The starting design is a 93-residue helical minibinder, and its target is acetylglutamate kinase from Thermaceae. No one has measured binding here: all structures and outcomes are computed predictions.

Target: MSEALLVKVGGSLRGAEALLDELAAYPGPLVLVHGGGPEIGAWLGRLGYESRFVGGLRVTPPEQLEVVEMALYLTGKRLAEGLSRRGRKALALSGRDALCLKGRALPELGRVGEVVEVEVGLLQDLLAKGYTPLLAPIALDAEGPLNVNADTAAGAVAGALGWPAVFLTDVEGVYRDPKDPRTRFPRLTPKEVEALKGEGVIQGGMIPKVEAALSALRAGAPWAAIAKGERGVLEAVLRGEAGTRFTL

Starting binder: RRFFSEDDLANPASRRLVLRYAAVDVLDAMDKRLDRFAARLRRGSGRGDRARRRRYKRYYAAYGRLRDVQQDGEAFDEQNMRDLLALAEFLES

Modelled complex:
């Protein structure tokens, strides 16, 4: 029996055929969370909104949140259609559906927040009926929807389900030397991550990816992994033959 | 180069990973440079303010596109790589 997985994917459809094939063919239960940052940025630009960033994060005023939601929901529908045409009955949702993702705002960023509670009942009902939920990273507070980080939302959902989180990216894992594939770490703990950060081995663009995996562990996922979104990757991650696995 | 070597950029096998690793450092350096640039525009009223505003808008647009891709965990396309190189060159000048 194949293990149930929470899988975080990017929002891009360019070159996504292999990823969609892999997700559709995975024999176990899946819940998916997707991104969409570049589509959001493109649509905001076309509509004439000026972007603003604080500490590297996009500020999302309430009026821009509507554009964010339109971009994310269309992205989700395109991905869900691609999976459904391949035989995996995916449904594009957000945390607004049945109020399943509750959030807390980060006020200096506008309608941006973090997931603080996940109501898994809808997800479990859909899984029991043979559907694969695909969640856009939108949560809710008392005032309405919040744009949330897709990676930390994926970790929160995995934690609430008690499922491992697999973060599919454009890299094969964490490397001691990124120029030498043989130096990929098959497994890391938070203590090892801190040591490797101190050594300068985990630096630059790898830091946010590793931090997302650690956030999933803190949320309650039994393990997390970083791996490249390609054919065969999910079973290879389960066998310990691909990616970098994170455990407490 | 401050953020990456020319040899790394010339090697197709390593180029994507090297640029991916360097991008956060370039963007973090841009945070400080854009803050100083914006502060000068608030104080400035001299000649060249129009040219400075056009440069600011161009670099800020490149910065924003790269932040969006980085946050999403997507692969850099050719425009992202041009944007990153342009920002790195700006920072080195």
């Amino acid at each position: 029996m194949s293990e149930a997985l929470l899988v975080k994917v990017g929002g891009s459809l360019r070159g996504a055929e292999a990823l969609l094939d892999e997700l559709a063919a995975y024999p176990g239960p899946l819940v998916l969370v997707h991104g969409g940052g570049p589509e959001i940025g493109a649509w905001l630009g076309r509509l004439g909104y000026e972007s603003r960033f604080v500490g590297g994060l996009r500020v999302t005023p309430p009026e821009q949140l509507e554009v964010v939601e339109m971009a994310l929901y269309l992205t989700g529908k395109r991905l869900a259609e691609g999976l459904s045409r391949r035989g995996r009955k995916a449904l594009a949702l957000s945390g607004r559906d049945a109020l399943c993702l509750k959030g807390r705002a980060l006020p200096e960023l506008g309608r941006v927040g973090e997931v603080v509670e996940v109501e898994v009942g809808l997800l479990q009902d859909l899984l029991a009926k043979g559907y694969t939920p695909l969640l856009a990273p939108i949560a809710l507070d008392a005032e309405g929807p919040l744009n949330v980080n897709a990676d930390t939302a994926a970790g929160a959902v995995a934690g609430a389900l008690g499922w491992p989180a697999v973060f599919l990216t454009d890299v094969e894992g964490v490397y001691r030397d990124p120029k030498d594939p043989r130096t990929r770490f098959p497994r890391l703990t938070p203590k090892e991550v801190e040591a490797l950060k101190g050594e300068g081995v985990i630096q630059g663009g790898m830091i946010p990816k590793v931090e997302a995996a650690l956030s999933a562990l803190r949320a309650g996922a039994p393990w997390a992994a970083i791996a490249k979104g390609e054919r065969g990757v999910l079973e290879a991650v389960l066998r310990g033959e691909a990616g970098t696995r994170f455990t407490l | 180069r401050r953020f990456f070597s020319e040899d790394d950029l010339a090697n197709p096998a390593s180029r994507r990973l090297v640029l991916r690793y360097a991008a956060v450092d370039v963007l973090d350096a841009m945070d400080k440079r854009l803050d100083r640039f914006a502060a000068r525009l608030r104080r400035g009223s001299g000649r060249g303010d129009r040219a400075r505003r056009r440069r600011y808008k161009r670099y800020y647009a490149a910065y924003g596109r790269l932040r969006d891709v980085q946050q999403d965990g997507e692969a850099f396309d050719e425009q992202n790589m041009r944007d990153l190189l342009a920002l790195a060159e700006f920072l080195e000048s």

The binder's second helix lies along target residues D170, V171 and G204 to M206. Its third helix runs past target F53 and P38, and binder D72 and E74 reach the glycine-rich loops around target G11 and G36. Each variant is compared with its parent, the best design up to that point.

## Positions 70 and 77

Q: What happens with Q to N at position 70 and D to L at position 77?

A: Computed binding goes down sharply, and the parent stays. Binder Q70 only grazes target P208, while D77 forms a salt bridge with target R14 that leucine cannot make. That loss may matter, but the variant cannot be placed reliably, so its contacts offer no explanation.

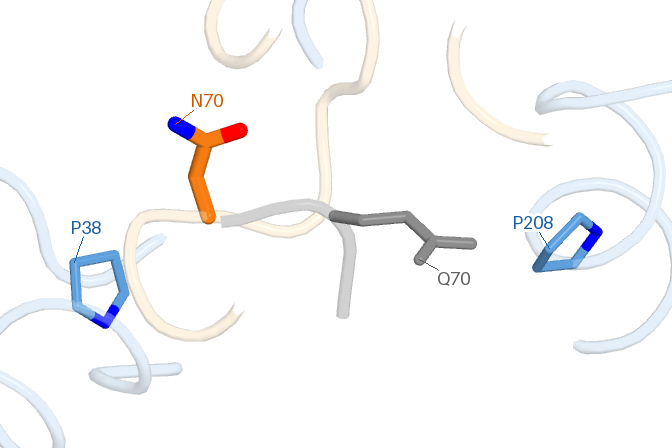
Q to N at position 70, overlaid on the parent's pose near target P38 and P208, with the old side chain gray, the new one orange and target residues blue. The close-ups each come from a single predicted structure, whose polar contacts are dashed; the discussion ignores those that don't recur across predictions.

## Position 31

Q: How does D to Q at position 31 fare?

A: It is predicted to boost binding, and this variant becomes the parent. The aspartate, in the second helix, hardly reaches target G56. Glutamine rests against G55 and hydrogen bonds to the G56 backbone, suggesting that a longer, neutral side chain suits this loop.

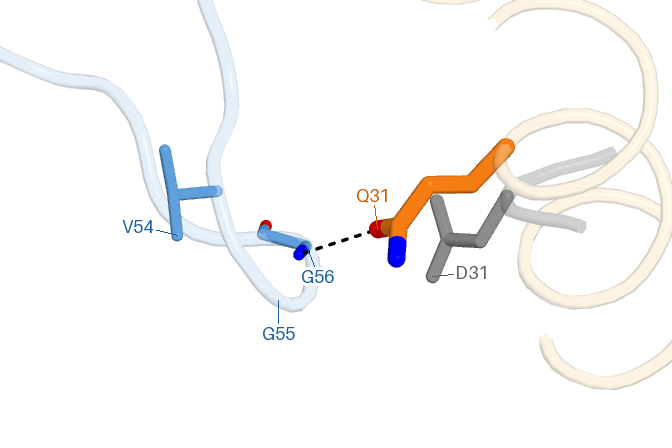
D to Q at position 31, beside target V54, G55 and G56.

## Positions 20 and 67

Q: What about R to F at position 20 with R to W at position 67?

A: The modelled interaction gets stronger, and both substitutions carry forward. Binder position 20 trades a salt bridge with target D170 for contact with V171, G205 and M206, a nonpolar patch that plausibly suits an aromatic ring. W67 keeps the arginine's contact with target F53 but not with G56. Elsewhere, binder D35 gains a salt bridge with target R52, and Q31 loses its G55 and G56 contacts. Neither substitution can be credited alone.

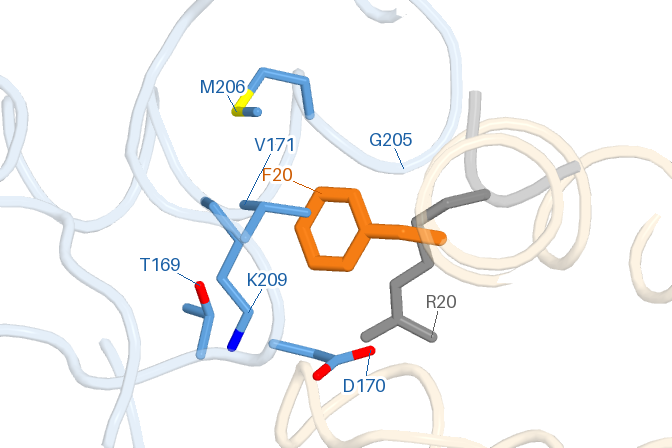
R to F at position 20, near target D170, V171, G205 and M206.

## Position 65

Q: Does R to L at position 65 make a difference?

A: Computed binding is about the same, so the parent stays. In the third helix, R65 leans on target P38, G41 and A42, and leucine still reaches P38 and A42. Nonpolar contact seems to count for more here than charge.

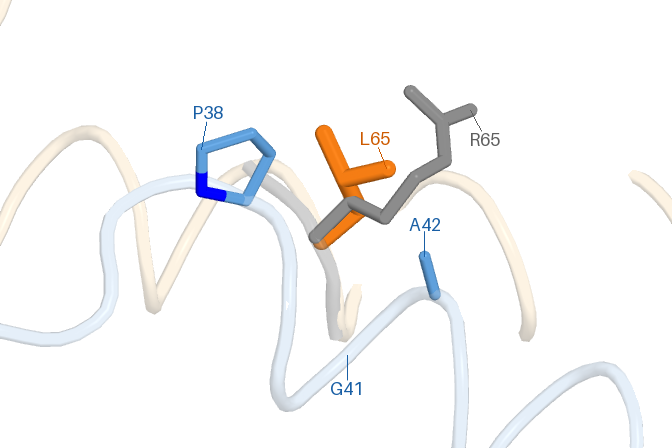
R to L at position 65, with target P38, G41 and A42.

## Positions 68 and 73

Q: What follows from D to Y at position 68 and G to S at position 73?

A: The pair is disfavored by the calculation and dropped. Binder Y68 touches target G37 and I40 but gives up the aspartate's salt bridge with R58 and hydrogen bond to the G41 backbone. S73 retains the backbone hydrogen bond with target D170 and adds contact with T169. The lost polar bonds are a plausible cause, though serine may contribute.

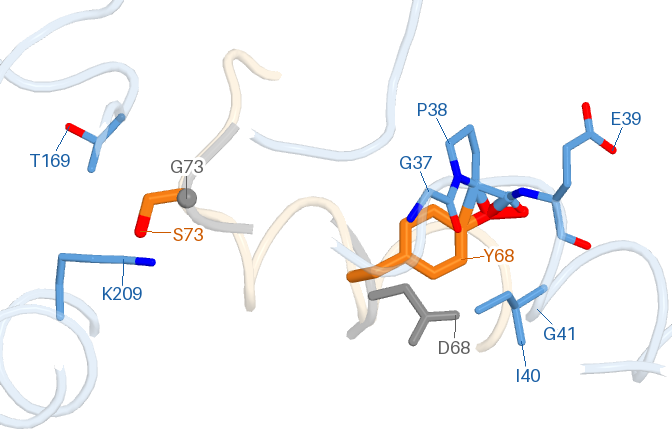
D to Y at position 68 and G to S at position 73, near target G37, I40, G41 and T169.

## Position 65 again

Q: And R to K at position 65?

A: This variant is a poorer predicted binder and is set aside. Lysine keeps the charge but makes no lasting contact with target P38, G41 or A42, and binder D72 loses its salt bridge with target K8. Since leucine is tolerated, covering this surface probably matters more than staying positive.

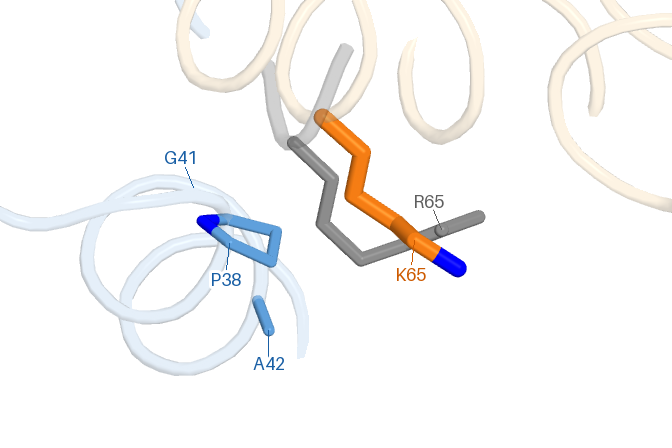
R to K at position 65, beside target P38, G41 and A42.

## Positions 20 and 74

Q: How do F to H at position 20 and E to D at position 74 fare together?

A: The modelled interaction gets weaker, and neither is kept. The smaller, more polar H20 touches target V171 but loses G205 and M206. Binder D74 still meets target S12, but lacks glutamate's contact with G10 and hydrogen bonds to the G11 and S12 backbone. The salt bridge from binder D72 to target K8 also disappears. Either substitution could be responsible.

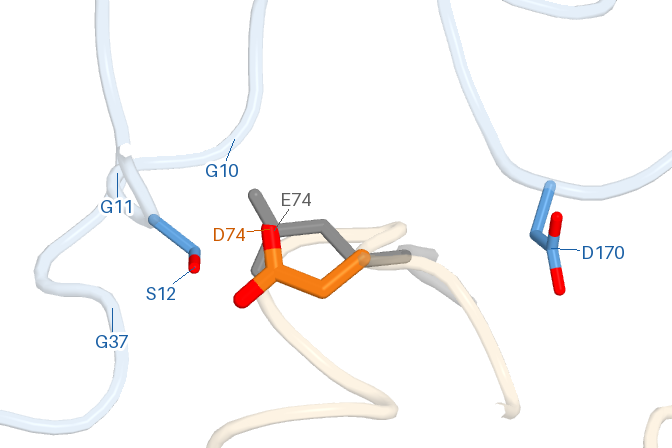
E to D at position 74, near target G10, G11 and S12.

## Positions 20 and 72

Q: What comes of F to N at position 20 with D to T at position 72?

A: They are predicted to diminish binding greatly, so the parent stands. Binder N20 swaps the nonpolar patch for hydrogen bonds with target D170 and K209. D72 pairs with target K8 and hydrogen bonds to the backbone of G11, G36 and G37, whereas T72 has only a backbone hydrogen bond to K8. Backbone NH groups beside a lysine make a natural carboxylate site, which neutral threonine probably fills badly, though both changes may cost something.

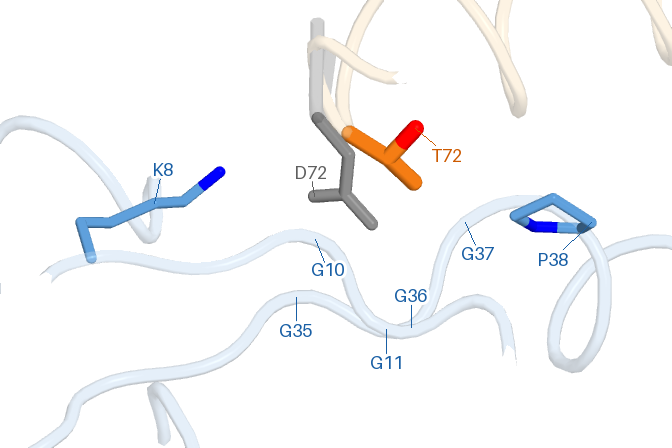
D to T at position 72, among target K8, G11, G36 and G37.

## Positions 63 and 68

Q: What about Y to L at position 63 and D to L at position 68?

A: Computed binding drops a long way, and the variant is discarded. Binder Y63 lies against target S51 and F53, while the shorter leucine finds no stable partner. L68 touches F53 but loses the bonds to target R58 and G41. The two effects cannot be separated.

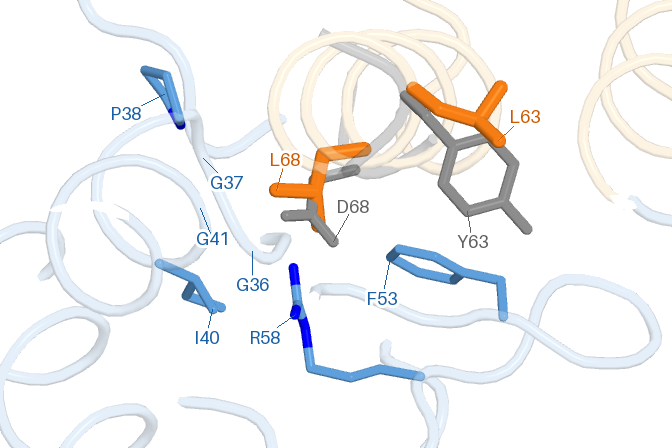
Y to L at position 63 and D to L at position 68, near target G41, F53 and R58.

## Position 73

Q: What does G to W at position 73 do?

A: The calculation strongly disfavors it, and glycine stays. In the loop after the third helix, tryptophan keeps the backbone bond to target D170 and adds contacts with T169, V171, M206 and K209. However, binder Y63, R65 and V69 lose contact with target S51, A42 and P38, respectively. The bulky ring may unseat the helix.

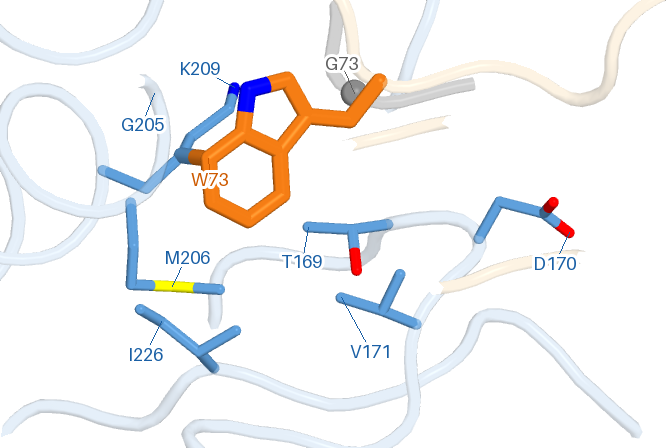
G to W at position 73, among target T169, D170, V171, M206 and K209.

## Positions 50 and 67

Q: How about R to P at position 50 with W to R at position 67?

A: The variant is a better predicted binder and becomes the parent. Neither residue at binder position 50 makes lasting target contact, and both at position 67 touch target F53. Binder D72 gains a backbone hydrogen bond to target K209, while V24 loses contact with G205. These small shifts do not clearly explain the gain.

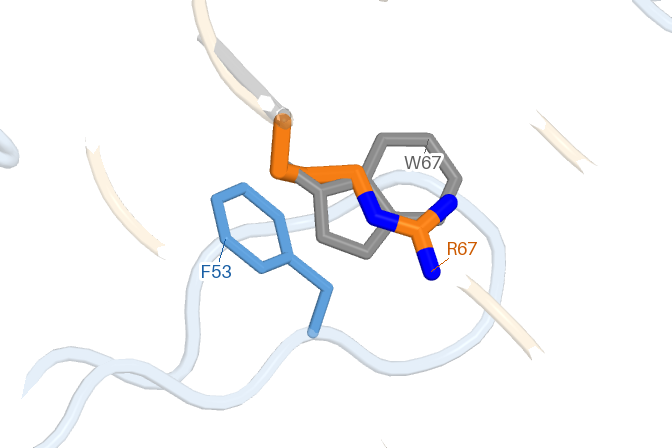
W to R at position 67, beside target F53.

## Positions 17 and 72

Q: What happens with L to Q at position 17 and D to G at position 72?

A: The modelled interaction gets much weaker, and the parent is retained. Binder Q17 keeps leucine's contact with target V171 and adds Y175 and P178. Glycine at position 72 loses the K8 salt bridge and the hydrogen bonds to target G11, G37 and K209. The binder shifts, and its R16 loses bonds to target D170 and E172. Removing the carboxylate is the likelier cause, although it is not tested alone.

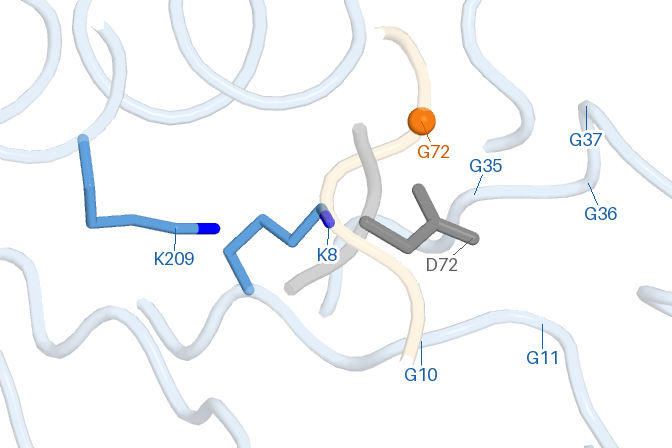
D to G at position 72, near target K8, G11, G37 and K209.

## Position 74

Q: What does E to D at position 74 do by itself?

A: Computed binding is essentially unchanged, and glutamate stays. This time aspartate preserves the contacts with target G10, G11 and S12, hydrogen bonds included. That points toward H20 as the problem in the earlier pair, though the parent differs.

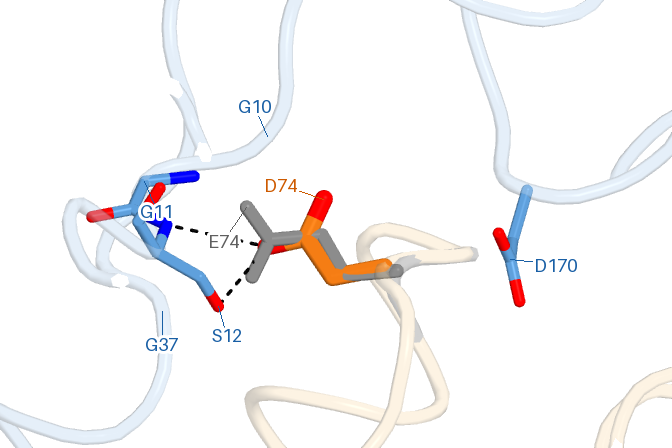
E to D at position 74, with target G10, G11 and S12.

## Positions 16 and 63

Q: What follows from R to D at position 16 and Y to W at position 63?

A: Computed binding goes down steeply, and neither is adopted. Binder R16 bonds to the backbone of target D170 and pairs with E172, despite sitting near K228. Aspartate loses those bonds and puts its negative charge beside D170, which is likely repulsive. W63 keeps target S51 and F53 and adds R52, but binder Q31 and D35 lose their hold on R52. Either change could contribute.

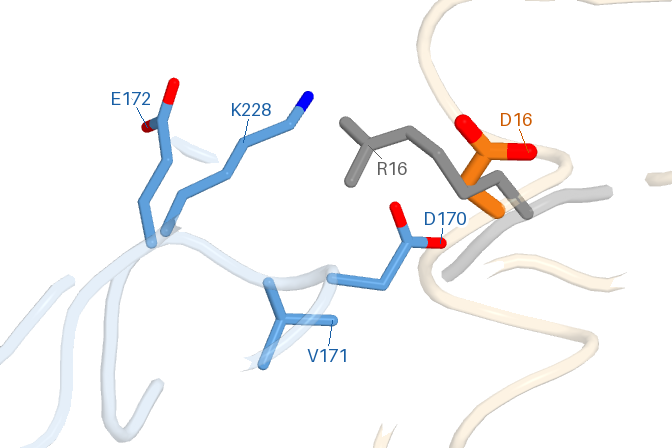
R to D at position 16, near target D170, E172 and K228.

## What the predictions favor

The best design carries F20, Q31 and P50, and is a far better predicted binder than the start.

Final binder: RRFFSEDDLANPASRRLVLFYAAVDVLDAMQKRLDRFAARLRRGSGRGDPARRRRYKRYYAAYGRLRDVQQDGEAFDEQNMRDLLALAEFLES

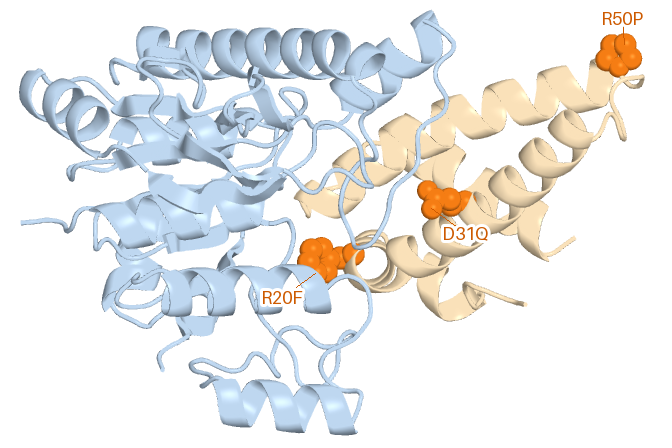
The final complex, with the target pale blue, the binder pale orange and side chains that differ from the start as orange spheres.

The predictions favor acidic binder residues at position 72 for target K8 and the glycine-rich loops, at 74 for G11 and S12, at 68 for R58 and at 77 for R14. They also favor arginine at 16 near target E172, phenylalanine at 20 against V171 and M206, and tyrosine at 63 against F53. Much of this is inferred from paired substitutions.

Single substitutions support glutamine at 31, arginine or leucine at 65, either acid at 74 and glycine at 73. The calculation argues against lysine at 65, bulk at 73 and, less directly, giving up salt bridges at 16, 68 or 72 for additional surface contact or a different charge.